Client: What surface does the nanobody cover on this target, an Immunity protein 35 domain-containing protein?

Consultant: A patch of helices and neighbouring loops that mixes charged and aromatic side chains. Every structure and binding outcome here is computed rather than measured.

Client: The target sequence is: MDQDIVMRARVMLLSANRRVVRGVEGLWIYRILTRVEPEAYGSKLAYVLVEASTSPLVRDLPERRMALLDEAVAVATALSPANPFRDKVLARALAAKRRELEGPPSAS

The starting nanobody is: QVQLVESGGGLVQPGGSLRLSCAASGFTISDYDLYWVRQAPGKGPEWLSHMPKSTGTTKYTDSVKGRFTISRDNAKNTLYLQMNSLKPDDTAVYYCVADDGGGDPADYWGQGTQVTVSS

Modelled complex:
């Protein structure tokens, strides 16, 4: 990982001055930081990926929604089993993936 | 704005002691689950200790039990890790982590503080 790009991601995170940076900016920041510190940023990346899959930007792009959810599952799965946040973000990603595969619920 | 800032790391000889501090701002630490985690080069992350936000037993991983003590000072809004009988294997970057239980994502991490145990 290029150290200059990691430094820029850290600066962007600090400049955003937010608990969680969301959207395209958050994806960019957390993808970079998760490559070098996966345990510290992976839960945030997984969360933002699932959120991004519900964005209007991908409303008509089912393959892109699934790619985001697949990435979220992979990132969450890579967290240490001892990480207390792993199961929650993994379950959320799996539930979102399940909903995507099922489509809208049927009326009884 | 929520921040966690670790301090107190440094170079120490085997058998020595260090006290790490994690100063919290933007939230009240007594409302949060609190953890210490370390990351050593070439090893996976190790979740060392947990202090529950509710009345509950502090917990430690086997490698540090009896040597490390997690504590907090609510008046100073600060979490501590007292590390005694330090070994070279304790060399790592140490992070404090706070969790409010919210789920969005709930975890806050500090920047880490380096501990080096070497003669």
């Amino acid at each position: 990982m290029d150290q200059d790009i990691v430094m820029r991601a850290r600066v962007m995170l600090l400049s955003a001055n937010r608990r969680v940076v969301r959207g395209v900016e958050g994806l960019w920041i957390y993808r970079i930081l998760t490559r070098v510190e996966p345990e510290a940023y992976g839960s945030k990346l997984a969360y933002v990926l699932v959120e991004a899959s519900t964005s209007p930007l991908v409303r008509d792009l089912p393959e892109r929604r699934m790619a985001l959810l697949d990435e979220a599952v992979a990132v969450a799965t890579a967290l240490s089993p001892a990480n207390p946040f792993r199961d929650k973000v993994l379950a959320r990603a799996l539930a979102a993936k399940r909903r995507e595969l099922e489509g809208p619920p049927s009326a009884s | 704005q929520v921040q966690l800032v670790e301090s107190g790391g440094g170079l120490v000889q085997p058998g020595g002691s260090l006290r790490l501090s994690c100063a919290a701002s933007g939230f009240t630490i007594s409302d949060y689950d609190l953890y210490w985690v370390r990351q050593a080069p070439g090893k996976g992350p190790e979740w060392l200790s947990h202090m529950p936000k509710s009345t509950g037993t502090t917990k430690y991983t086997d490698s540090v039990k009896g040597r490390f003590t997690i504590s907090r000072d609510n008046a100073k809004n600060t979490l501590y890790l007292q590390m005694n009988s330090l070994k070279p294997d304790d060399t790592a970057v140490y992070y404090c982590v706070a969790d409010d239980g919210g789920g969005d994502p709930a975890d806050y991490w500090g920047q880490g503080t380096q501990v080096t145990v070497s003669s």

How do they meet?

Consultant: Numbering each chain sequentially, the binder's framework residues Pro45, Trp47 and Trp109 gather around target Glu39. Its CDR1 residue Tyr35 rests on target Pro84 and Phe85, while its CDR3 loop reaches target Arg19, Lys44, Tyr47 and Phe85.

Client: What happens with binder Tyr35 to Asp and Asp107 to Val?

Consultant: That mutant is expected to be a much weaker binder, with no reliable pose. It gives up aromatic packing on target Pro84 and Phe85, along with CDR3 Asp107's salt bridge to target Lys44. Either loss could be responsible.

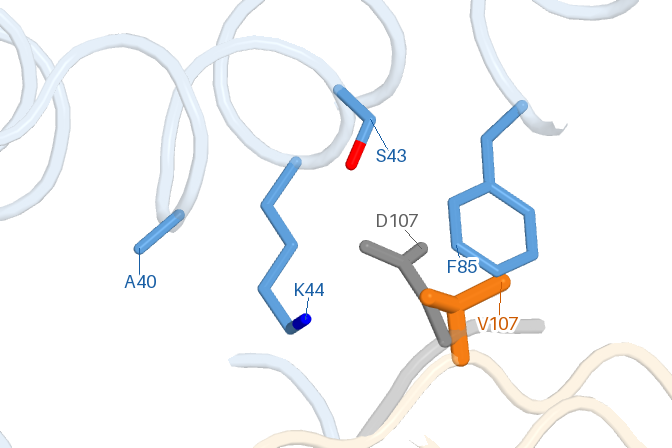
Binder Asp107 to Val near target Lys44 and Phe85, with the old side chain gray, the new one orange and target residues blue. Here and below, any dashes link polar atoms that lie close in one sampled model; the description keeps to bonds found in a majority of the models.

Client: And Gly102 to Thr with Asp104 to Glu, both in CDR3?

Consultant: It underperforms in silico. Thr102 gains a backbone hydrogen bond with target Lys88, and Glu104 adds a salt bridge to target Arg22 while still touching target Tyr47. However, binder Trp47 loses its packing against target Glu39, which may outweigh those gains.

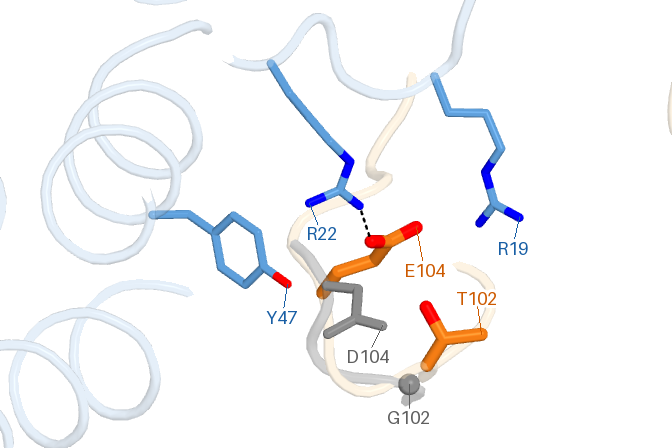
Binder Asp104 to Glu and Gly102 to Thr, with target Arg19, Arg22 and Tyr47.

Client: What about Asp100 to Glu and Gly103 to Ala, in the same loop?

Consultant: The predicted result is about level with the parent sequence, which we keep. Asp100's salt bridge to target Arg19 fades to a glancing contact, suggesting that this pairing is dispensable here. Ala103, like the glycine, only grazes target Tyr47 and Lys88.

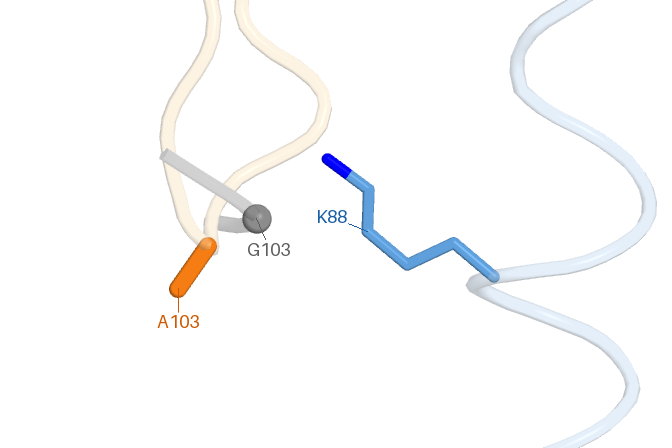
Binder Gly103 to Ala beside target Lys88.

Client: Suppose we change Pro105 to Ala and Asp107 to Glu?

Consultant: Expect a far weaker binder, which the prediction cannot place confidently. Pro105 lies against target Lys44 and Tyr47, and alanine offers less surface and less backbone rigidity. Glutamate also lengthens the acid facing target Lys44, so the cause is not isolated.

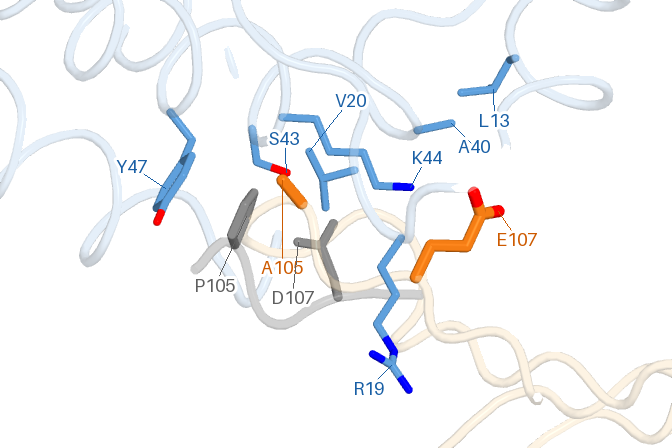
Binder Pro105 to Ala and Asp107 to Glu, with target Ser43, Lys44 and Tyr47.

Client: And Ala106 to Ser with Asp107 to Glu?

Consultant: This mutant outperforms in silico and becomes the parent sequence. Glu107 trades the salt bridge with target Lys44 for a hydrogen bond to target Ser43, keeping the backbone hydrogen bond with Lys44 and the packing on target Phe85. Position 106 only brushes target Arg19, before and after. Glutamate's longer reach may help, and its tolerance here points to the lost proline in the previous mutant.

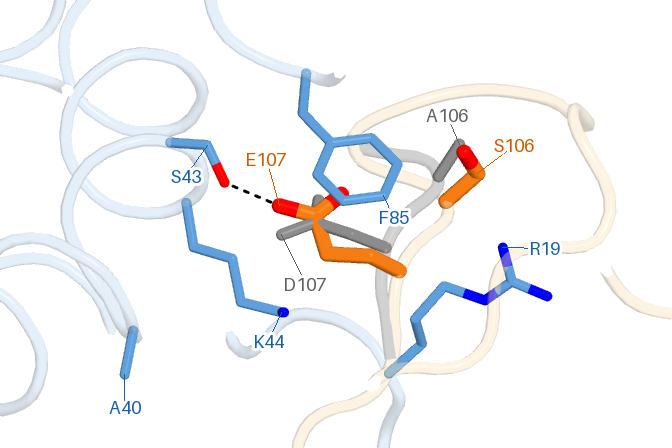
Binder Asp107 to Glu and Ala106 to Ser, with target Arg19, Ser43, Lys44 and Phe85.

Client: From there, what of Val97 to Ile, Asp104 to Gly, Pro105 to Ala and Ser106 to Asn?

Consultant: It underperforms badly in silico, without a dependable pose. In the parent sequence, Val97 touches target Phe85, Asp104 touches target Tyr47, and Pro105 sits against target Val20, Lys44 and Tyr47. Adding glycine while removing proline probably loosens CDR3.

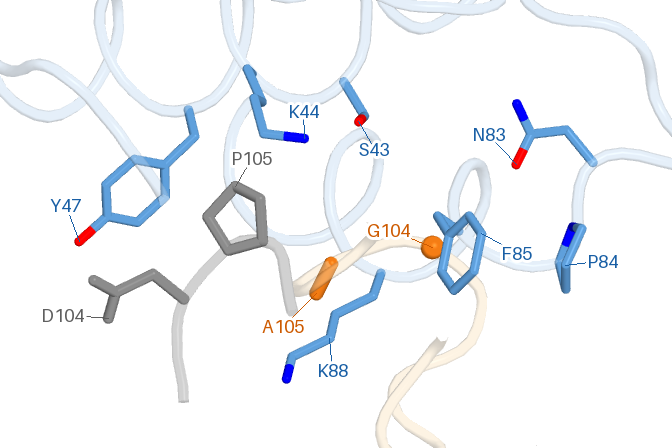
Binder Pro105 to Ala and Asp104 to Gly, with target Lys44, Tyr47 and Phe85.

Client: How about Asp99 to Tyr and Pro105 to Val?

Consultant: A much weaker binder is expected, and its placement is uncertain. Tyrosine may crowd the spot where CDR3 Asp99 meets target Phe85. Valine is nonpolar, but lacks the ring that lets proline constrain a backbone.

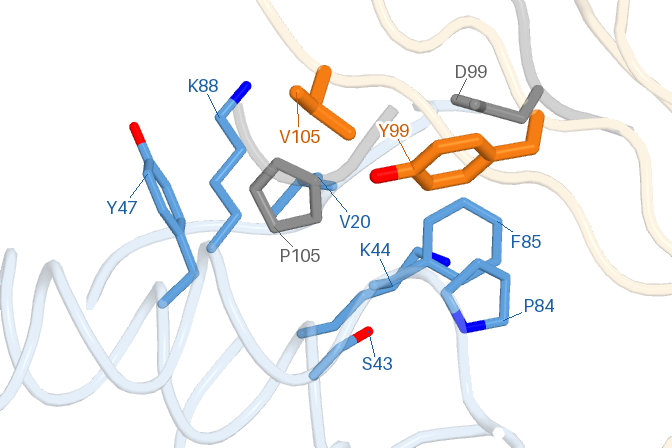
Binder Pro105 to Val and Asp99 to Tyr, with target Lys44, Tyr47 and Phe85.

Client: Asp104 to Met, together with Tyr108 to Ala?

Consultant: The pair underperforms heavily in silico, leaving no trustworthy pose. Methionine removes an acid beside target Tyr47, while alanine removes the CDR3 tyrosine that, in the starting design, lies against target Arg19 and hydrogen-bonds to it. Their effects cannot be separated.

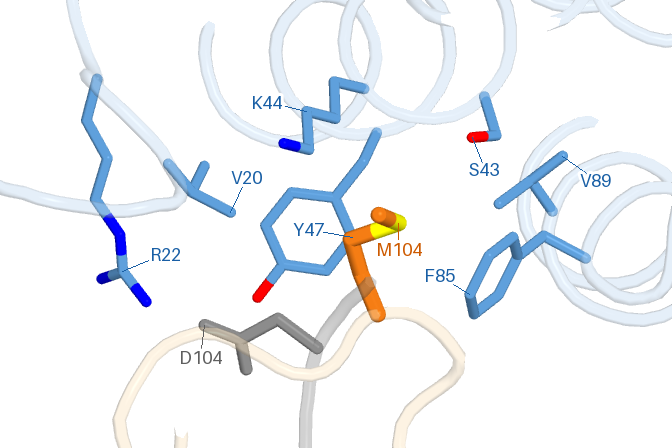
Binder Asp104 to Met, with target Arg22, Lys44 and Tyr47.

Client: What do Gly103 to Thr and Pro105 to Arg do?

Consultant: They are expected to give a far weaker binder, with no settled position. Gly103 hardly reaches target Lys88, whereas arginine replaces a well-packed proline with a long positive side chain near target Lys44. Crowding or repulsion is plausible.

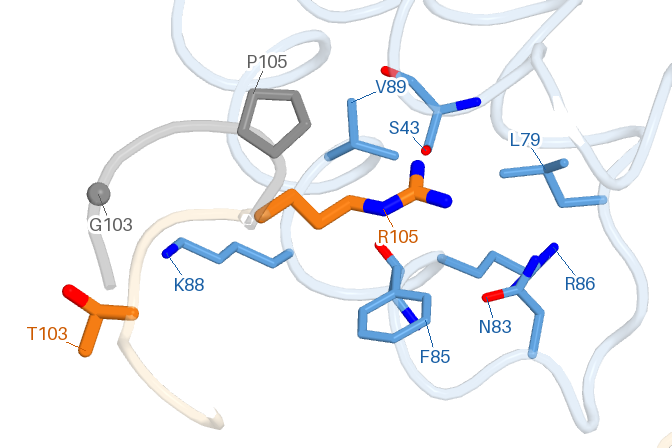
Binder Pro105 to Arg and Gly103 to Thr, with target Phe85, Lys88 and Val89.

Client: Consider Asp33 to Asn, Pro52 to Lys, Asp99 to Ser and Glu107 to Ser.

Consultant: In silico it underperforms by a wide margin, and the pose is unresolved. Asp33 in CDR1 and Pro52 in CDR2 have no consistent target contact. The serines shorten two side chains resting on target Phe85 and remove acids facing a basic surface, making them likelier causes.

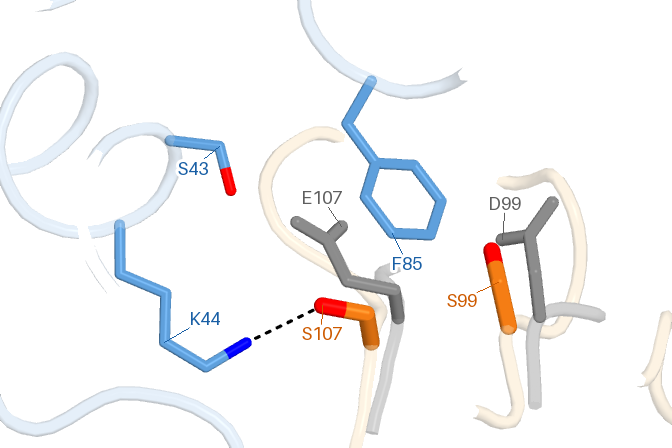
Binder Glu107 to Ser and Asp99 to Ser, with target Ser43, Lys44 and Phe85.

Client: And Asp99 to Leu, Gly102 to Glu, Asp104 to Phe and Pro105 to Arg?

Consultant: This is expected to be a much weaker binder, with no convincing pose. Gly102 only skims target Arg19, but the other three residues contact target Phe85 or Tyr47. Hydrophobic replacements might seem suited to those rings, yet any benefit is hidden in a mutant lacking two acids and the proline.

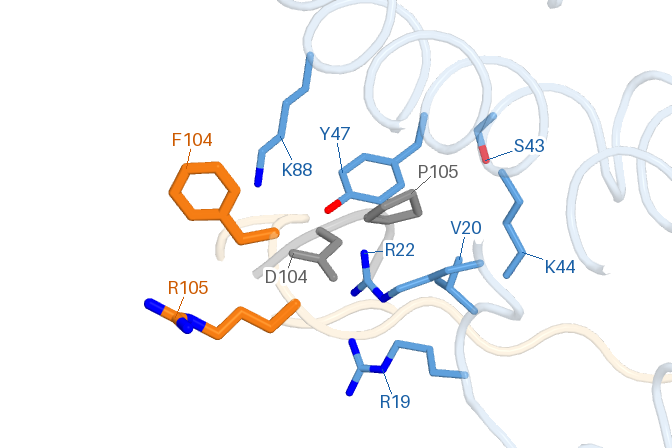
Binder Asp104 to Phe and Pro105 to Arg, with target Arg19, Lys44 and Tyr47.

Client: What about Ser30 to Gly, Asp99 to Ser, Gly103 to Asp and Glu107 to Ser?

Consultant: It strongly underperforms in silico and cannot be positioned reliably. Ser30 in CDR1 makes no lasting contact, and Gly103 is peripheral. The same two serines recur, strengthening the suspicion that at least one acid beside target Phe85 matters.

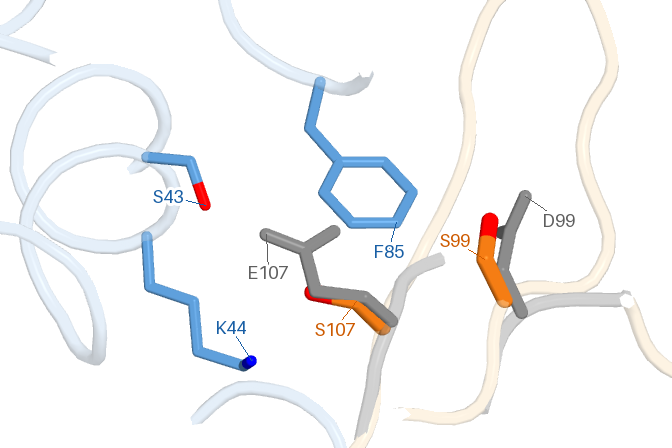
Binder Glu107 to Ser and Asp99 to Ser beside target Ser43, Lys44 and Phe85.

Client: Pro105 to Ala, with Glu107 to Asp?

Consultant: Again a far weaker binder is expected, without a clear pose. Aspartate may fall short of target Ser43, but the starting design docks with it. That suggests the larger problem is losing proline's fit against target Lys44 and Tyr47.

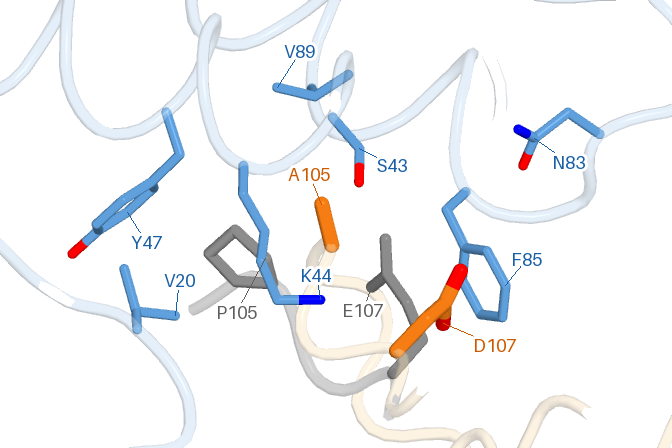
Binder Pro105 to Ala and Glu107 to Asp, with target Ser43, Lys44 and Tyr47.

Client: How do Tyr35 to Trp and Asp100 to Gln fare?

Consultant: They underperform severely in silico, yielding no credible pose. Tryptophan may be too bulky against target Pro84 and Phe85. Glutamine cannot form a salt bridge with target Arg19, though the Glu100 mutant loses that bridge with little consequence.

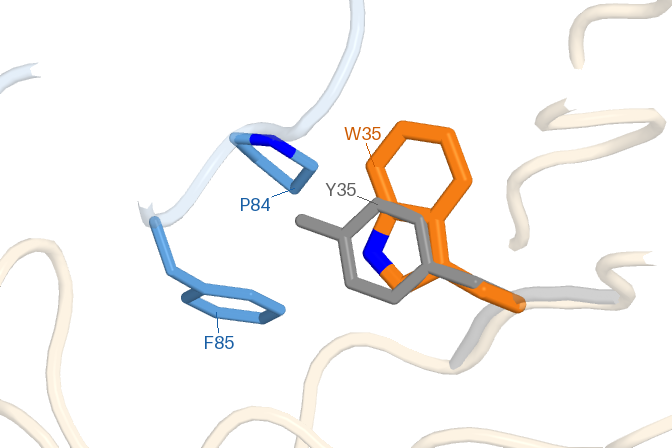
Binder Tyr35 to Trp against target Pro84 and Phe85.

Client: And Ser106 to Gly with Glu107 to Gln?

Consultant: We expect a much weaker binder, whose pose stays in doubt. Ser106 scarcely meets target Arg19. Glutamine keeps glutamate's length and can hydrogen-bond, so the missing negative charge near target Lys44 is a reasonable suspect.

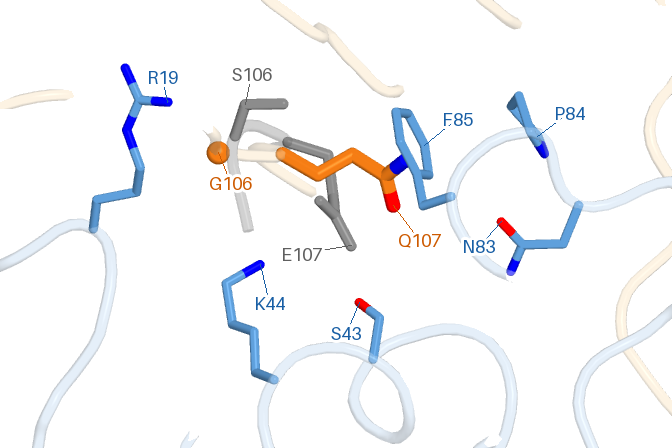
Binder Glu107 to Gln and Ser106 to Gly, with target Arg19, Ser43 and Lys44.

Client: What about Pro52 to Arg, Gly102 to Arg, Gly103 to Asp and Ser106 to Gly?

Consultant: This mutant outperforms by a large margin in silico, and all four substitutions are kept. Arg102 now lies against target Arg19 despite their like charges. Arg52 makes no regular contact, Asp103 grazes target Tyr47 and Lys88, and Gly106 grazes target Arg19, Val20 and Lys44.

The unchanged binder Asp104 gains a salt bridge and a backbone hydrogen bond with target Arg19, while Pro105 exchanges target Val20 for Ser43. The loop probably settles differently, though no single substitution can take the credit.

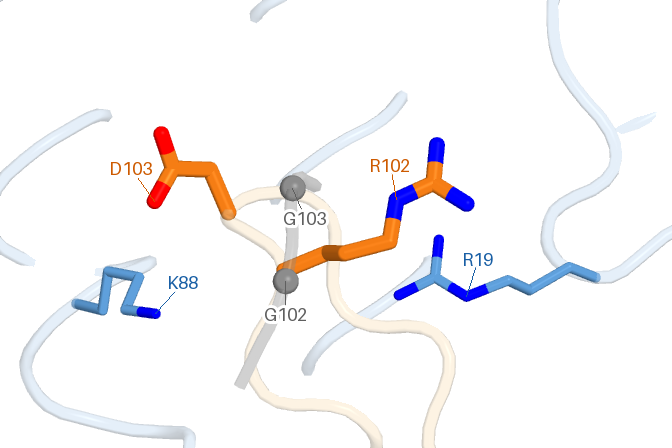
Binder Gly102 to Arg and Gly103 to Asp, with target Arg19 and Lys88.

Client: Which design is best overall?

Consultant: That one, which is expected to be a much stronger binder than the start and has a confidently predicted interface. It carries Arg52, Arg102, Asp103, Gly106 and Glu107.

Its sequence is: QVQLVESGGGLVQPGGSLRLSCAASGFTISDYDLYWVRQAPGKGPEWLSHMRKSTGTTKYTDSVKGRFTISRDNAKNTLYLQMNSLKPDDTAVYYCVADDGRDDPGEYWGQGTQVTVSS

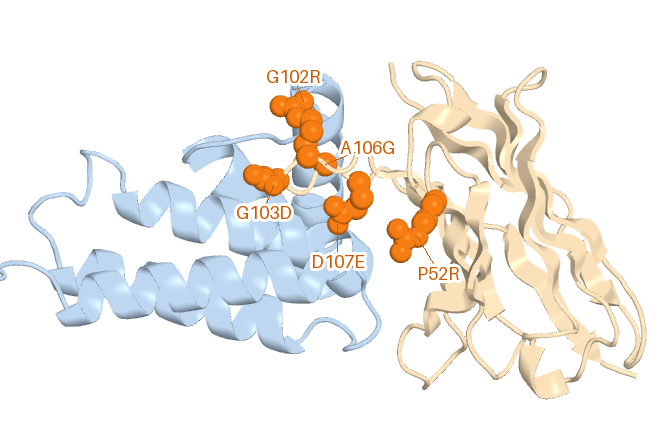
The final complex, with the target pale blue, the binder pale orange and side chains that differ from the start as orange spheres.

Client: So what does this target want from a binder?

Consultant: The predictions favor acids facing its basic residues: binder Asp100 and Asp104 at target Arg19, Asp104 also at target Arg22, and Glu107 at target Ser43 and Lys44, where the final design has a salt bridge again. They favor binder Pro105 nestled among target Ser43, Lys44, Tyr47 and Val89. Binder Tyr35, Trp47 and Asp99 cover target Phe85, while binder Pro45, Trp47 and Trp109 pack around target Glu39.

There appears to be room for change at binder positions 52, 102, 103 and 106. Although the substitutions always come in combinations, the predictions argue against replacing Pro105, Tyr35 or Asp99, or removing the negative charge at 104 or 107.